Engineer: The target is a carboxypeptidase regulatory-like domain-containing protein from Alphaproteobacteria, possibly just one domain of it. Its sequence is MRFVLAGAARPSVALFAGALCACQSAAPPPPQGRFDPAEAAFIRREGETALKGQAFLRDPHGRVDVRYASGEVVRLIPATAYARARFAQFYGDKKFVPAQQAQSPTHDPDYLSFMRTTKADATGRFVFDKLAPGRYFVATQLTWTPAGRWLSEGGAMYDEVEVTGKESEPIRMILSGN

The starting design is a 72-residue minibinder: NNDIDFEEFDEFDTNFYYKQQMKKFEKEFEEIMEEAERGDKEDAERKLRKLRKEMREFFRALYRNLLRRANQ

The two are predicted to dock like this:
Amino acid sequence: MRFVLAGAARPSVALFAGALCACQSAAPPPPQGRFDPAEAAFIRREGETALKGQAFLRDPHGRVDVRYASGEVVRLIPATAYARARFAQFYGDKKFVPAQQAQSPTHDPDYLSFMRTTKADATGRFVFDKLAPGRYFVATQLTWTPAGRWLSEGGAMYDEVEVTGKESEPIRMILSGN
Amino acid sequence: NNDIDFEEFDEFDTNFYYKQQMKKFEKEFEEIMEEAERGDKEDAERKLRKLRKEMREFFRALYRNLLRRANQ
Repeated sequence: MRFVLAGAARPSVALFAGALCACQSAAPPPPQGRFDPAEAAFIRREGETALKGQAFLRDPHGRVDVRYASGEVVRLIPATAYARARFAQFYGDKKFVPAQQAQSPTHDPDYLSFMRTTKADATGRFVFDKLAPGRYFVATQLTWTPAGRWLSEGGAMYDEVEVTGKESEPIRMILSGN
Repeated sequence: NNDIDFEEFDEFDTNFYYKQQMKKFEKEFEEIMEEAERGDKEDAERKLRKLRKEMREFFRALYRNLLRRANQ
């Protein structure tokens, strides 16, 4: 005689698999226009300006915890028309997107190759040296799982900076989604 | 947040984030079912209610993202 219990052990696994498939198929369309490498080329030139920043998020539930972006990759992105449209699509009028709402559009193949990257230290501090004049986006992400929960918090954040080439000291930035 | 590879994504690694979250829910569900099979049914039921609540939050957010994309 067969027992029905074996069939009941699998319905939740099928639901989880279906949810993963839906996530993968829901990528937003790419932004309007094309990436122009010539517009981005200034990031590859050696300038004299440094950017010194610190990346962290505050607890959205008012616990007053600061979570440093320790060891996170920080990206420096030339603020081309393509990048600006892309950031407007992803962030809207804010500088932070919660992880639960975040979905990057697809991109032109060369877009990532004109970025510079660094890693934030244990207190979320990072440096980009030798910046050429131009406008840049600075972006990272940070997630965590609060104690007593299984759902992660955090998200993506960015800010914009202009390098004039006439700075007498490093540009300072707080990268915190505000 | 030691194991996220940001070098392979743009603004946010959405697919990686959702996959990791689903793995955590799946693992917790299996542990709850094992507790129930061992006879710890009151503890398993409490944990299952909590898991259901957190999964509802997660899928609600996911559904909003799908609707937002469809309206663009």

Where does it sit?

Analyst: The binder's two helices lie against a target helix bearing F16 and target loops around Q100 and W150. Its N-terminal loop reaches target R86, F90 and Q141. All structures and binding changes here are computed, and none is measured.

Engineer: The first trial is L51P, in the binder's second helix, where leucine rests against target W150. What happens?

Analyst: Computed binding goes down, and the binder has no reliable placement. Proline lacks a backbone NH, so it probably disrupts the helix.

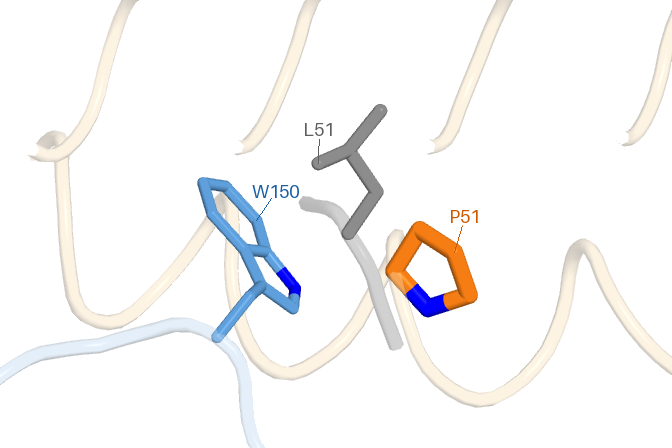
L51P beside target W150, with the old side chain gray, the new one orange and target residues blue. The close-ups each come from a single predicted structure, whose polar contacts are dashed; the text counts only contacts that most of the models share.

Engineer: What about E7A with N15K? Loop residue E7 grazes target V73, R75 and K119, while N15, in the first helix, has no consistent partner.

Analyst: Computed binding falls, and the pose is uncertain. Such sparse contacts don't explain the loss.

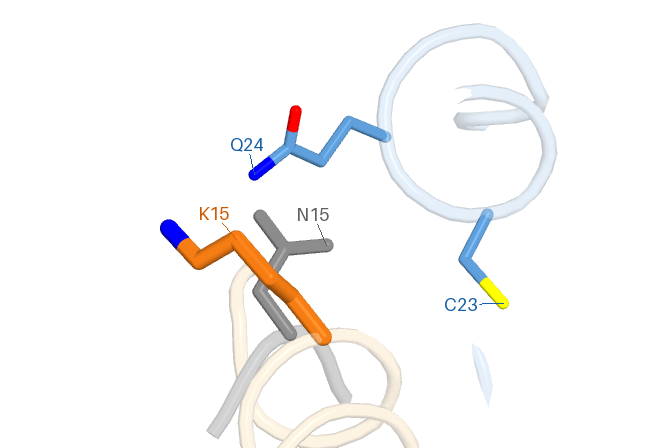
N15K overlaid on the earlier pose, near target C23 and Q24.

Engineer: Next come F9Y, F12P and F25L. In the loop, F9 touches target Q141, and F12 nestles among target F90, A99, A102, Q141, T143, G155 and A156. Helical F25 skims target F16, W150 and L151.

Analyst: Computed binding goes up, making this the working design. The pose shifts: Y9 brushes target R75 and L25 meets target L151. P12 retains target F90, A102, Q141 and A156, plus a backbone hydrogen bond to S104. Proline may stiffen the loop, but the substitutions share the credit.

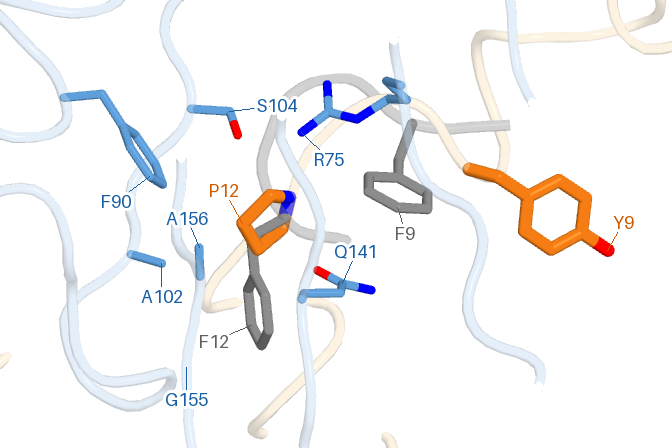
F12P and F9Y with target R75, F90, Q141 and A156.

Engineer: And D10L with K24M? Loop residue D10 touches target L112 and M115, and its backbone bonds to target R75. Helical K24 hydrogen-bonds to target T145, S152 and the W150 backbone.

Analyst: Computed binding drops sharply, leaving no dependable pose. Methionine cannot replace lysine's hydrogen bonds, and leucine removes a charge near target arginines. Either could be responsible.

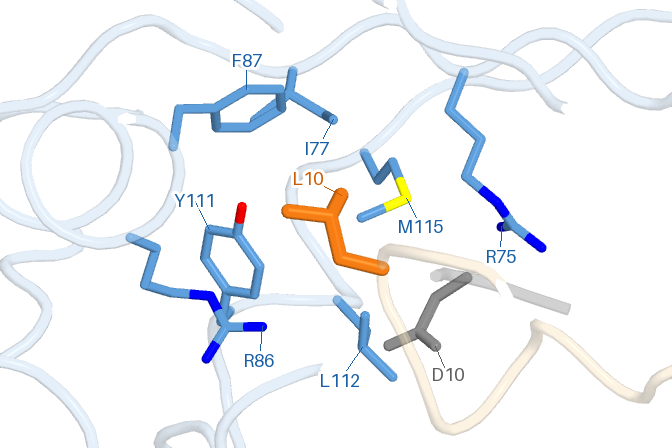
D10L among target R75, R86, L112 and M115.

Engineer: How does Y9H fare, given that the tyrosine only brushes target R75?

Analyst: Computed binding holds about level, so Y9 stays. Histidine merely grazes target H107, suggesting that neither ring contributes much.

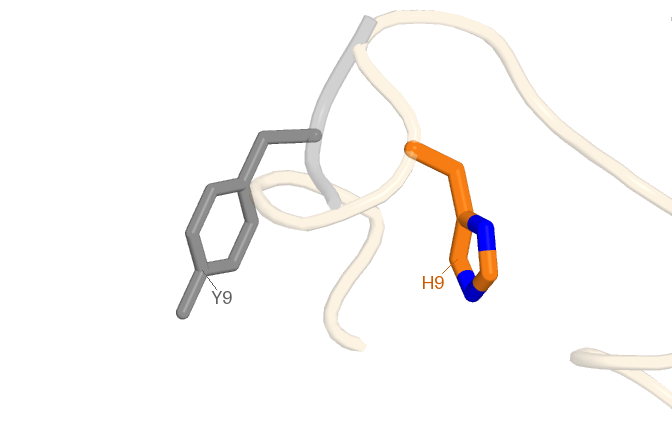
Y9H with the old binder overlaid on the new pose, and no target residue close enough to draw.

Engineer: Take N2G, E7L and Q21L. N2, at the tip of the loop, hydrogen-bonds to target T117, and E7 has no regular contact. Q21, in the first helix, lies against target L151 and hydrogen-bonds to S152.

Analyst: There is a large fall in computed binding, and no clear pose emerges. Losing the amides at positions 2 and 21 may cost anchoring bonds, though neither is tested alone.

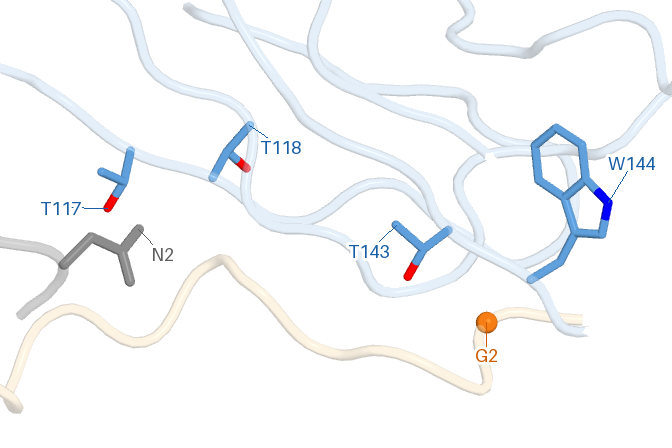
N2G overlaid on the earlier pose, near target T117 and T143.

Engineer: What of F6Y with E7R in the loop? F6 leans on target T117, and E7 remains unpartnered.

Analyst: This pair sends computed binding down. Y6 lies against target Q141, R7 finds no lasting partner, and binder R69 loses its hydrogen bond to target Q103. The contacts give no clear cause.

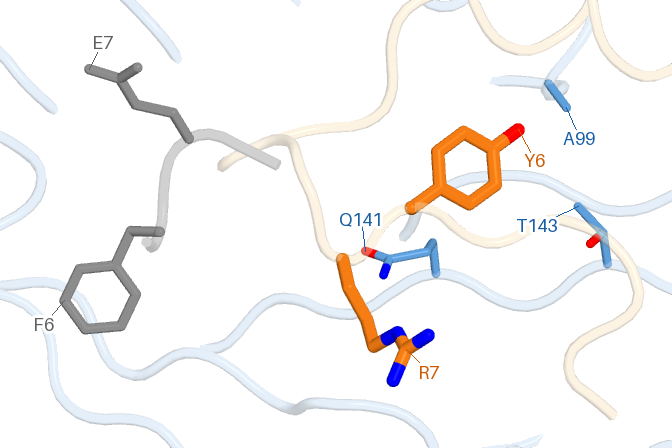
F6Y and E7R near target A99, Q141 and T143, with the old binder overlaid on the new pose.

Engineer: Consider T14A, at the start of the first helix. Threonine touches target Q101 and A102, hydrogen-bonds to Q103, and pairs backbone to backbone with A102.

Analyst: Computed binding rises sharply, and A14 joins the working design. It gives up the bond to target Q103 but keeps the Q101 contact and the backbone pairing. Binder E11 gains target F90, and binder D13 bonds to the target's S104 backbone. A small side chain probably lets the two backbones settle together more easily.

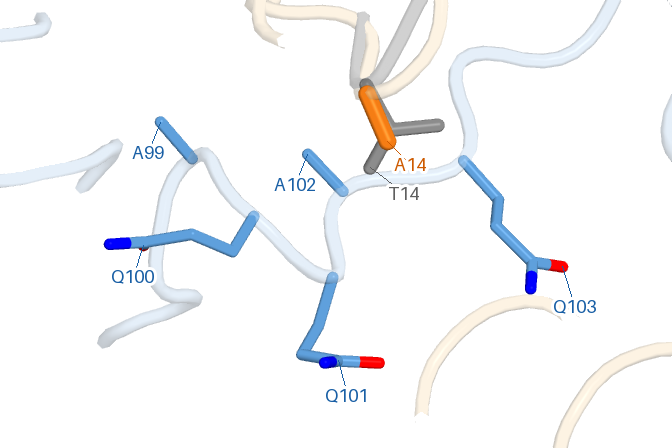
T14A beside the target loop from A99 to Q103.

Engineer: Now P12F, A14L and E28R. P12 touches target Q141 and A156, A14 has that backbone pairing, and E28, in the first helix, rests on target W150.

Analyst: Computed binding goes down a long way. F12 adds target A99 and A102, and R28 still meets target W150. L14 touches target A102 and Q103 but loses the pairing, and the new E11 and D13 contacts disappear. Crowding at position 14 is plausible, though not isolated.

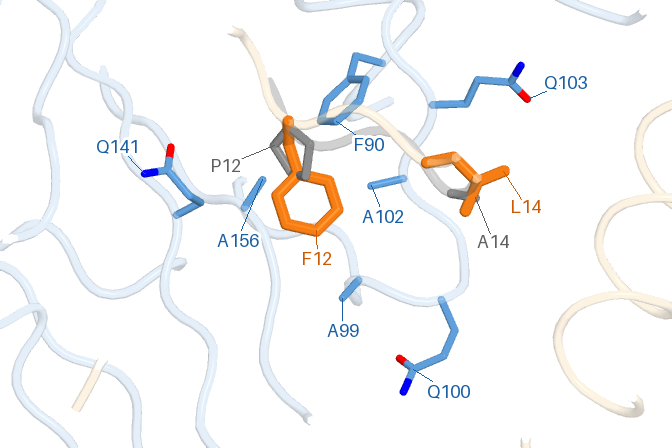
P12F and A14L with target F90, A102, Q103 and Q141.

Engineer: What do F6W and F58L do? F6 now lies on target Q141 and T143, and F58, in the second helix, touches target A19 and L151.

Analyst: They raise computed binding, and both are carried forward. W6 also reaches target A99, while L58 keeps only target L151. Binder E54 gains contact with that leucine too. The broader tryptophan ring may cover the strands better, but either substitution could account for the gain.

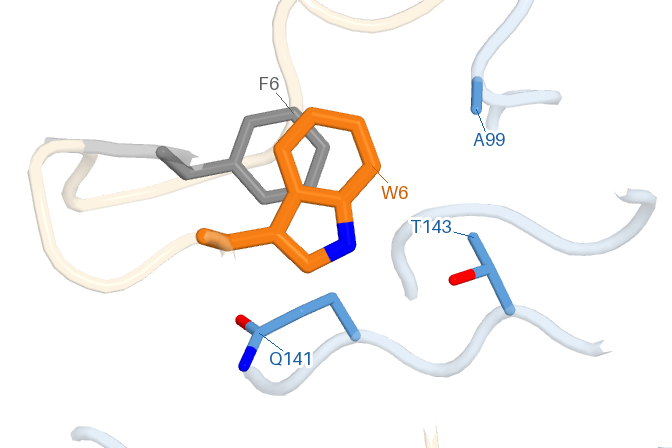
F6W against target A99, Q141 and T143.

Engineer: Then N2L with K50Q? N2 now hydrogen-bonds to target E72 and T143. K50, in the second helix, touches target R149 and W150 and bonds to the G148 backbone.

Analyst: Up goes computed binding, and the working design takes both. L2 lies against target G71 and E72, Q50 stays on target W150, and binder E28 gains a hydrogen bond to that tryptophan. The old hydrogen bonds are evidently dispensable here. Leucine's packing or less positive charge beside target R149 might help.

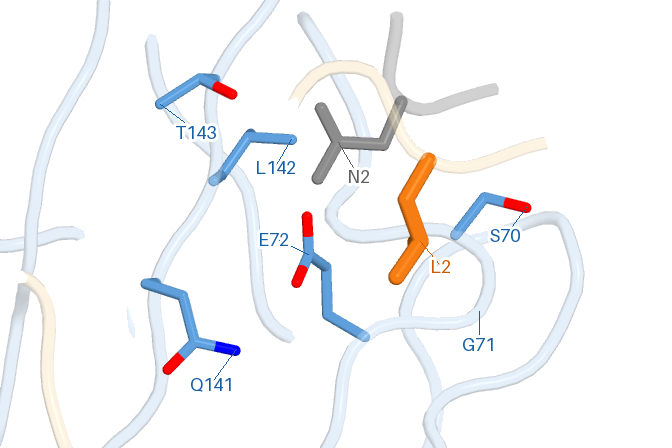
N2L near target G71, E72 and T143.

Engineer: How about Y18Q, L25V and L51F, all in helices? Y18 touches target C23 and bonds to the target's Q100 backbone. L25 contacts target F16, W150 and L151, and L51 also meets W150.

Analyst: Computed binding plunges, with no trustworthy pose. Glutamine loses the ring, valine has less reach and phenylalanine adds bulk, so any of them could spoil the fit.

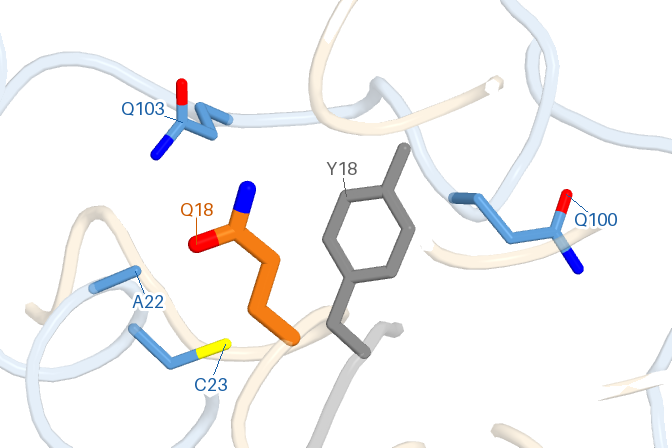
Y18Q with target A22, C23, Q100 and Q103.

Engineer: And A14F with Q21I? A14 sits against target Q100 and Q101, paired with A102, and Q21 still hydrogen-bonds to target S152.

Analyst: Computed binding ends up far lower, and the placement is unresolved. A ring may not fit at position 14, and isoleucine cannot make glutamine's side-chain bonds. Their shares can't be separated.

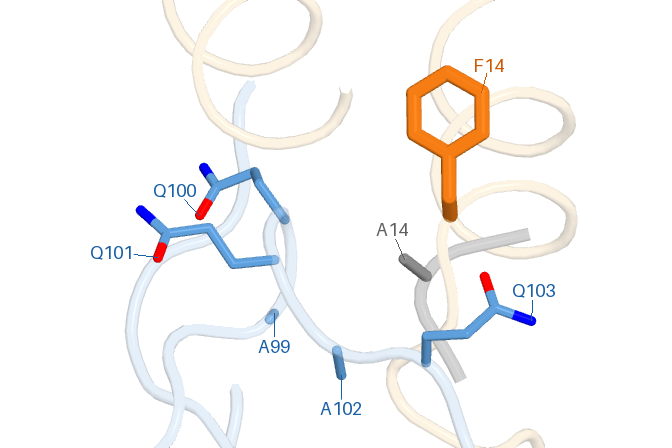
A14F beside the target loop from A99 to Q103.

Engineer: What does P12A do alone, where proline touches target Q141 and A156?

Analyst: It brings computed binding down. Alanine touches target P28 instead, and binder Y18 loses target C23. Proline's constrained backbone likely helps hold the loop against the strands.

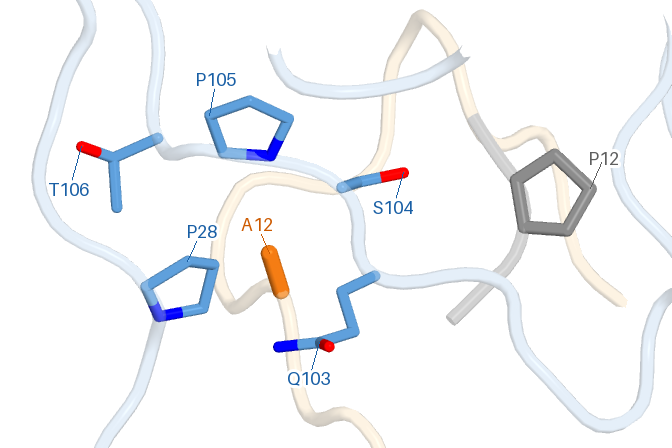
P12A near target P28 and S104, with the old binder overlaid on the new pose.

Engineer: Take E11G with Q21L. Loop residue E11 forms a salt bridge with target R86, touches F90 and hydrogen-bonds to S104. Q21 holds target L151 and S152.

Analyst: Computed binding falls steeply, and no pose is convincing. Both substitutions remove polar anchors, and glycine may loosen the loop. Every hydrophobic replacement of Q21 so far accompanies a large loss, though always with other substitutions.

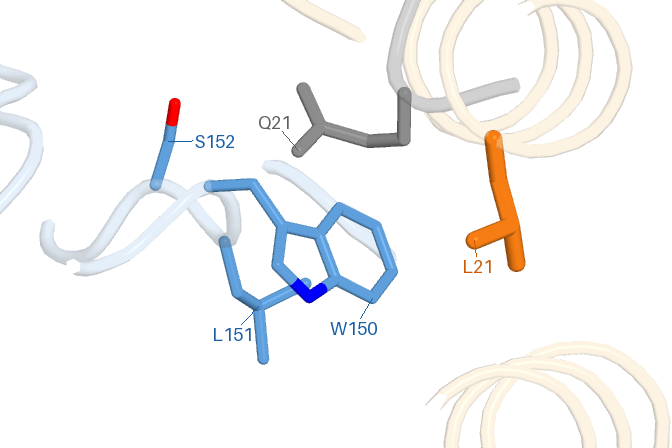
Q21L beside target W150, L151 and S152.

Engineer: What about D3M, L25G and E26L? Loop residue D3 hydrogen-bonds to target T143, T145 and S152. In the first helix, L25 meets target F16, W150 and L151, and E26 also touches F16.

Analyst: The pose shifts and computed binding declines. M3 and L26 have no persistent contacts, and G25 only skims target W150. Lost hydrogen bonds and lost packing probably combine.

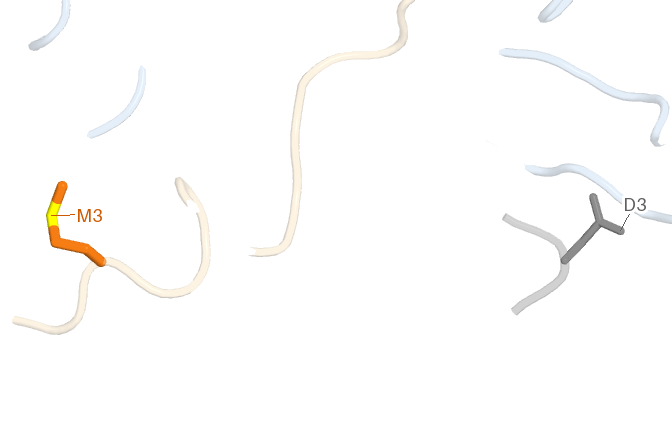
D3M with the old binder overlaid on the new pose, and no target residue close enough to draw.

Engineer: And E11K, replacing the glutamate that contacts target R86, F90 and S104?

Analyst: Computed binding goes down. Lysine only grazes target R75 and Q141, the salt bridge is gone, and binder D3 loses target T143 and W144. A positive charge is probably unwelcome beside target R86.

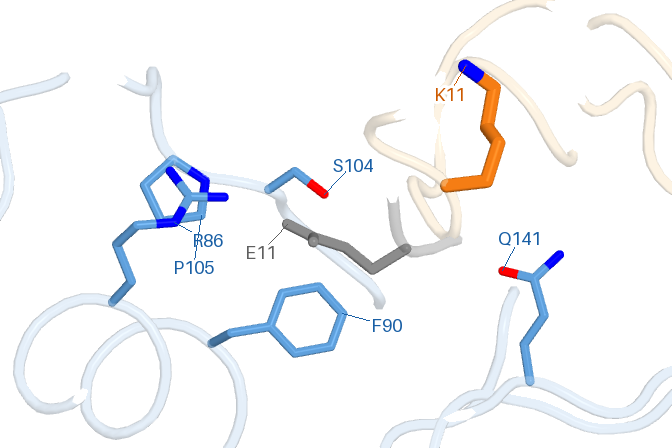
E11K with target R86, F90, S104 and Q141.

Engineer: Which design comes out best overall?

Analyst: The working design with N2L, F6W, F9Y, F12P, T14A, F25L, K50Q and F58L. Its computed binding is far above the start, and its interface is predicted with confidence: NLDIDWEEYDEPDANFYYKQQMKKLEKEFEEIMEEAERGDKEDAERKLRQLRKEMRELFRALYRNLLRRANQ

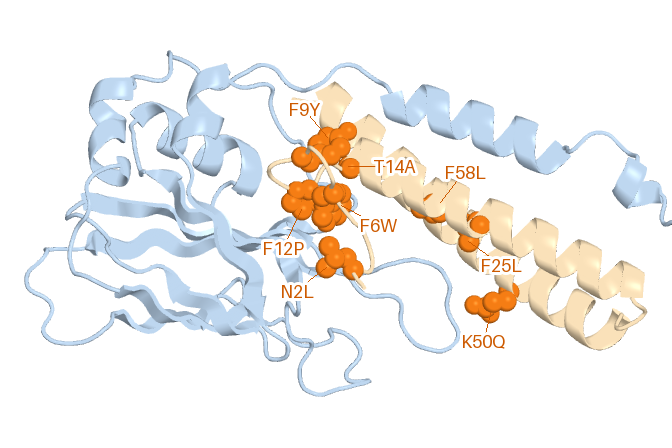
The final complex, with the target pale blue, the binder pale orange and side chains that differ from the start as orange spheres.

Engineer: What does this target want from a binder?

Analyst: The predictions favor alanine at binder position 14, close against the target's A102 backbone, proline at 12 against target Q141 and A156, and glutamate at 11 facing target R86. Single substitutions support each of these.

Grouped substitutions give weaker evidence for the rest. They favor hydrogen-bonding side chains at binder D3, Q21 and K24 for target T143, T145 and S152, and an acid at 10 near target R86. They also favor tryptophan at 6 over target Q141, tyrosine at 18 by target Q100, and leucines at 25, 51 and 58 around target F16, W150 and L151.

The predictions disfavor proline at binder position 51 and lysine at 11. Bulk at 14 and hydrophobic replacements for the polar anchors at 3, 10, 21 and 24 are probably best avoided too.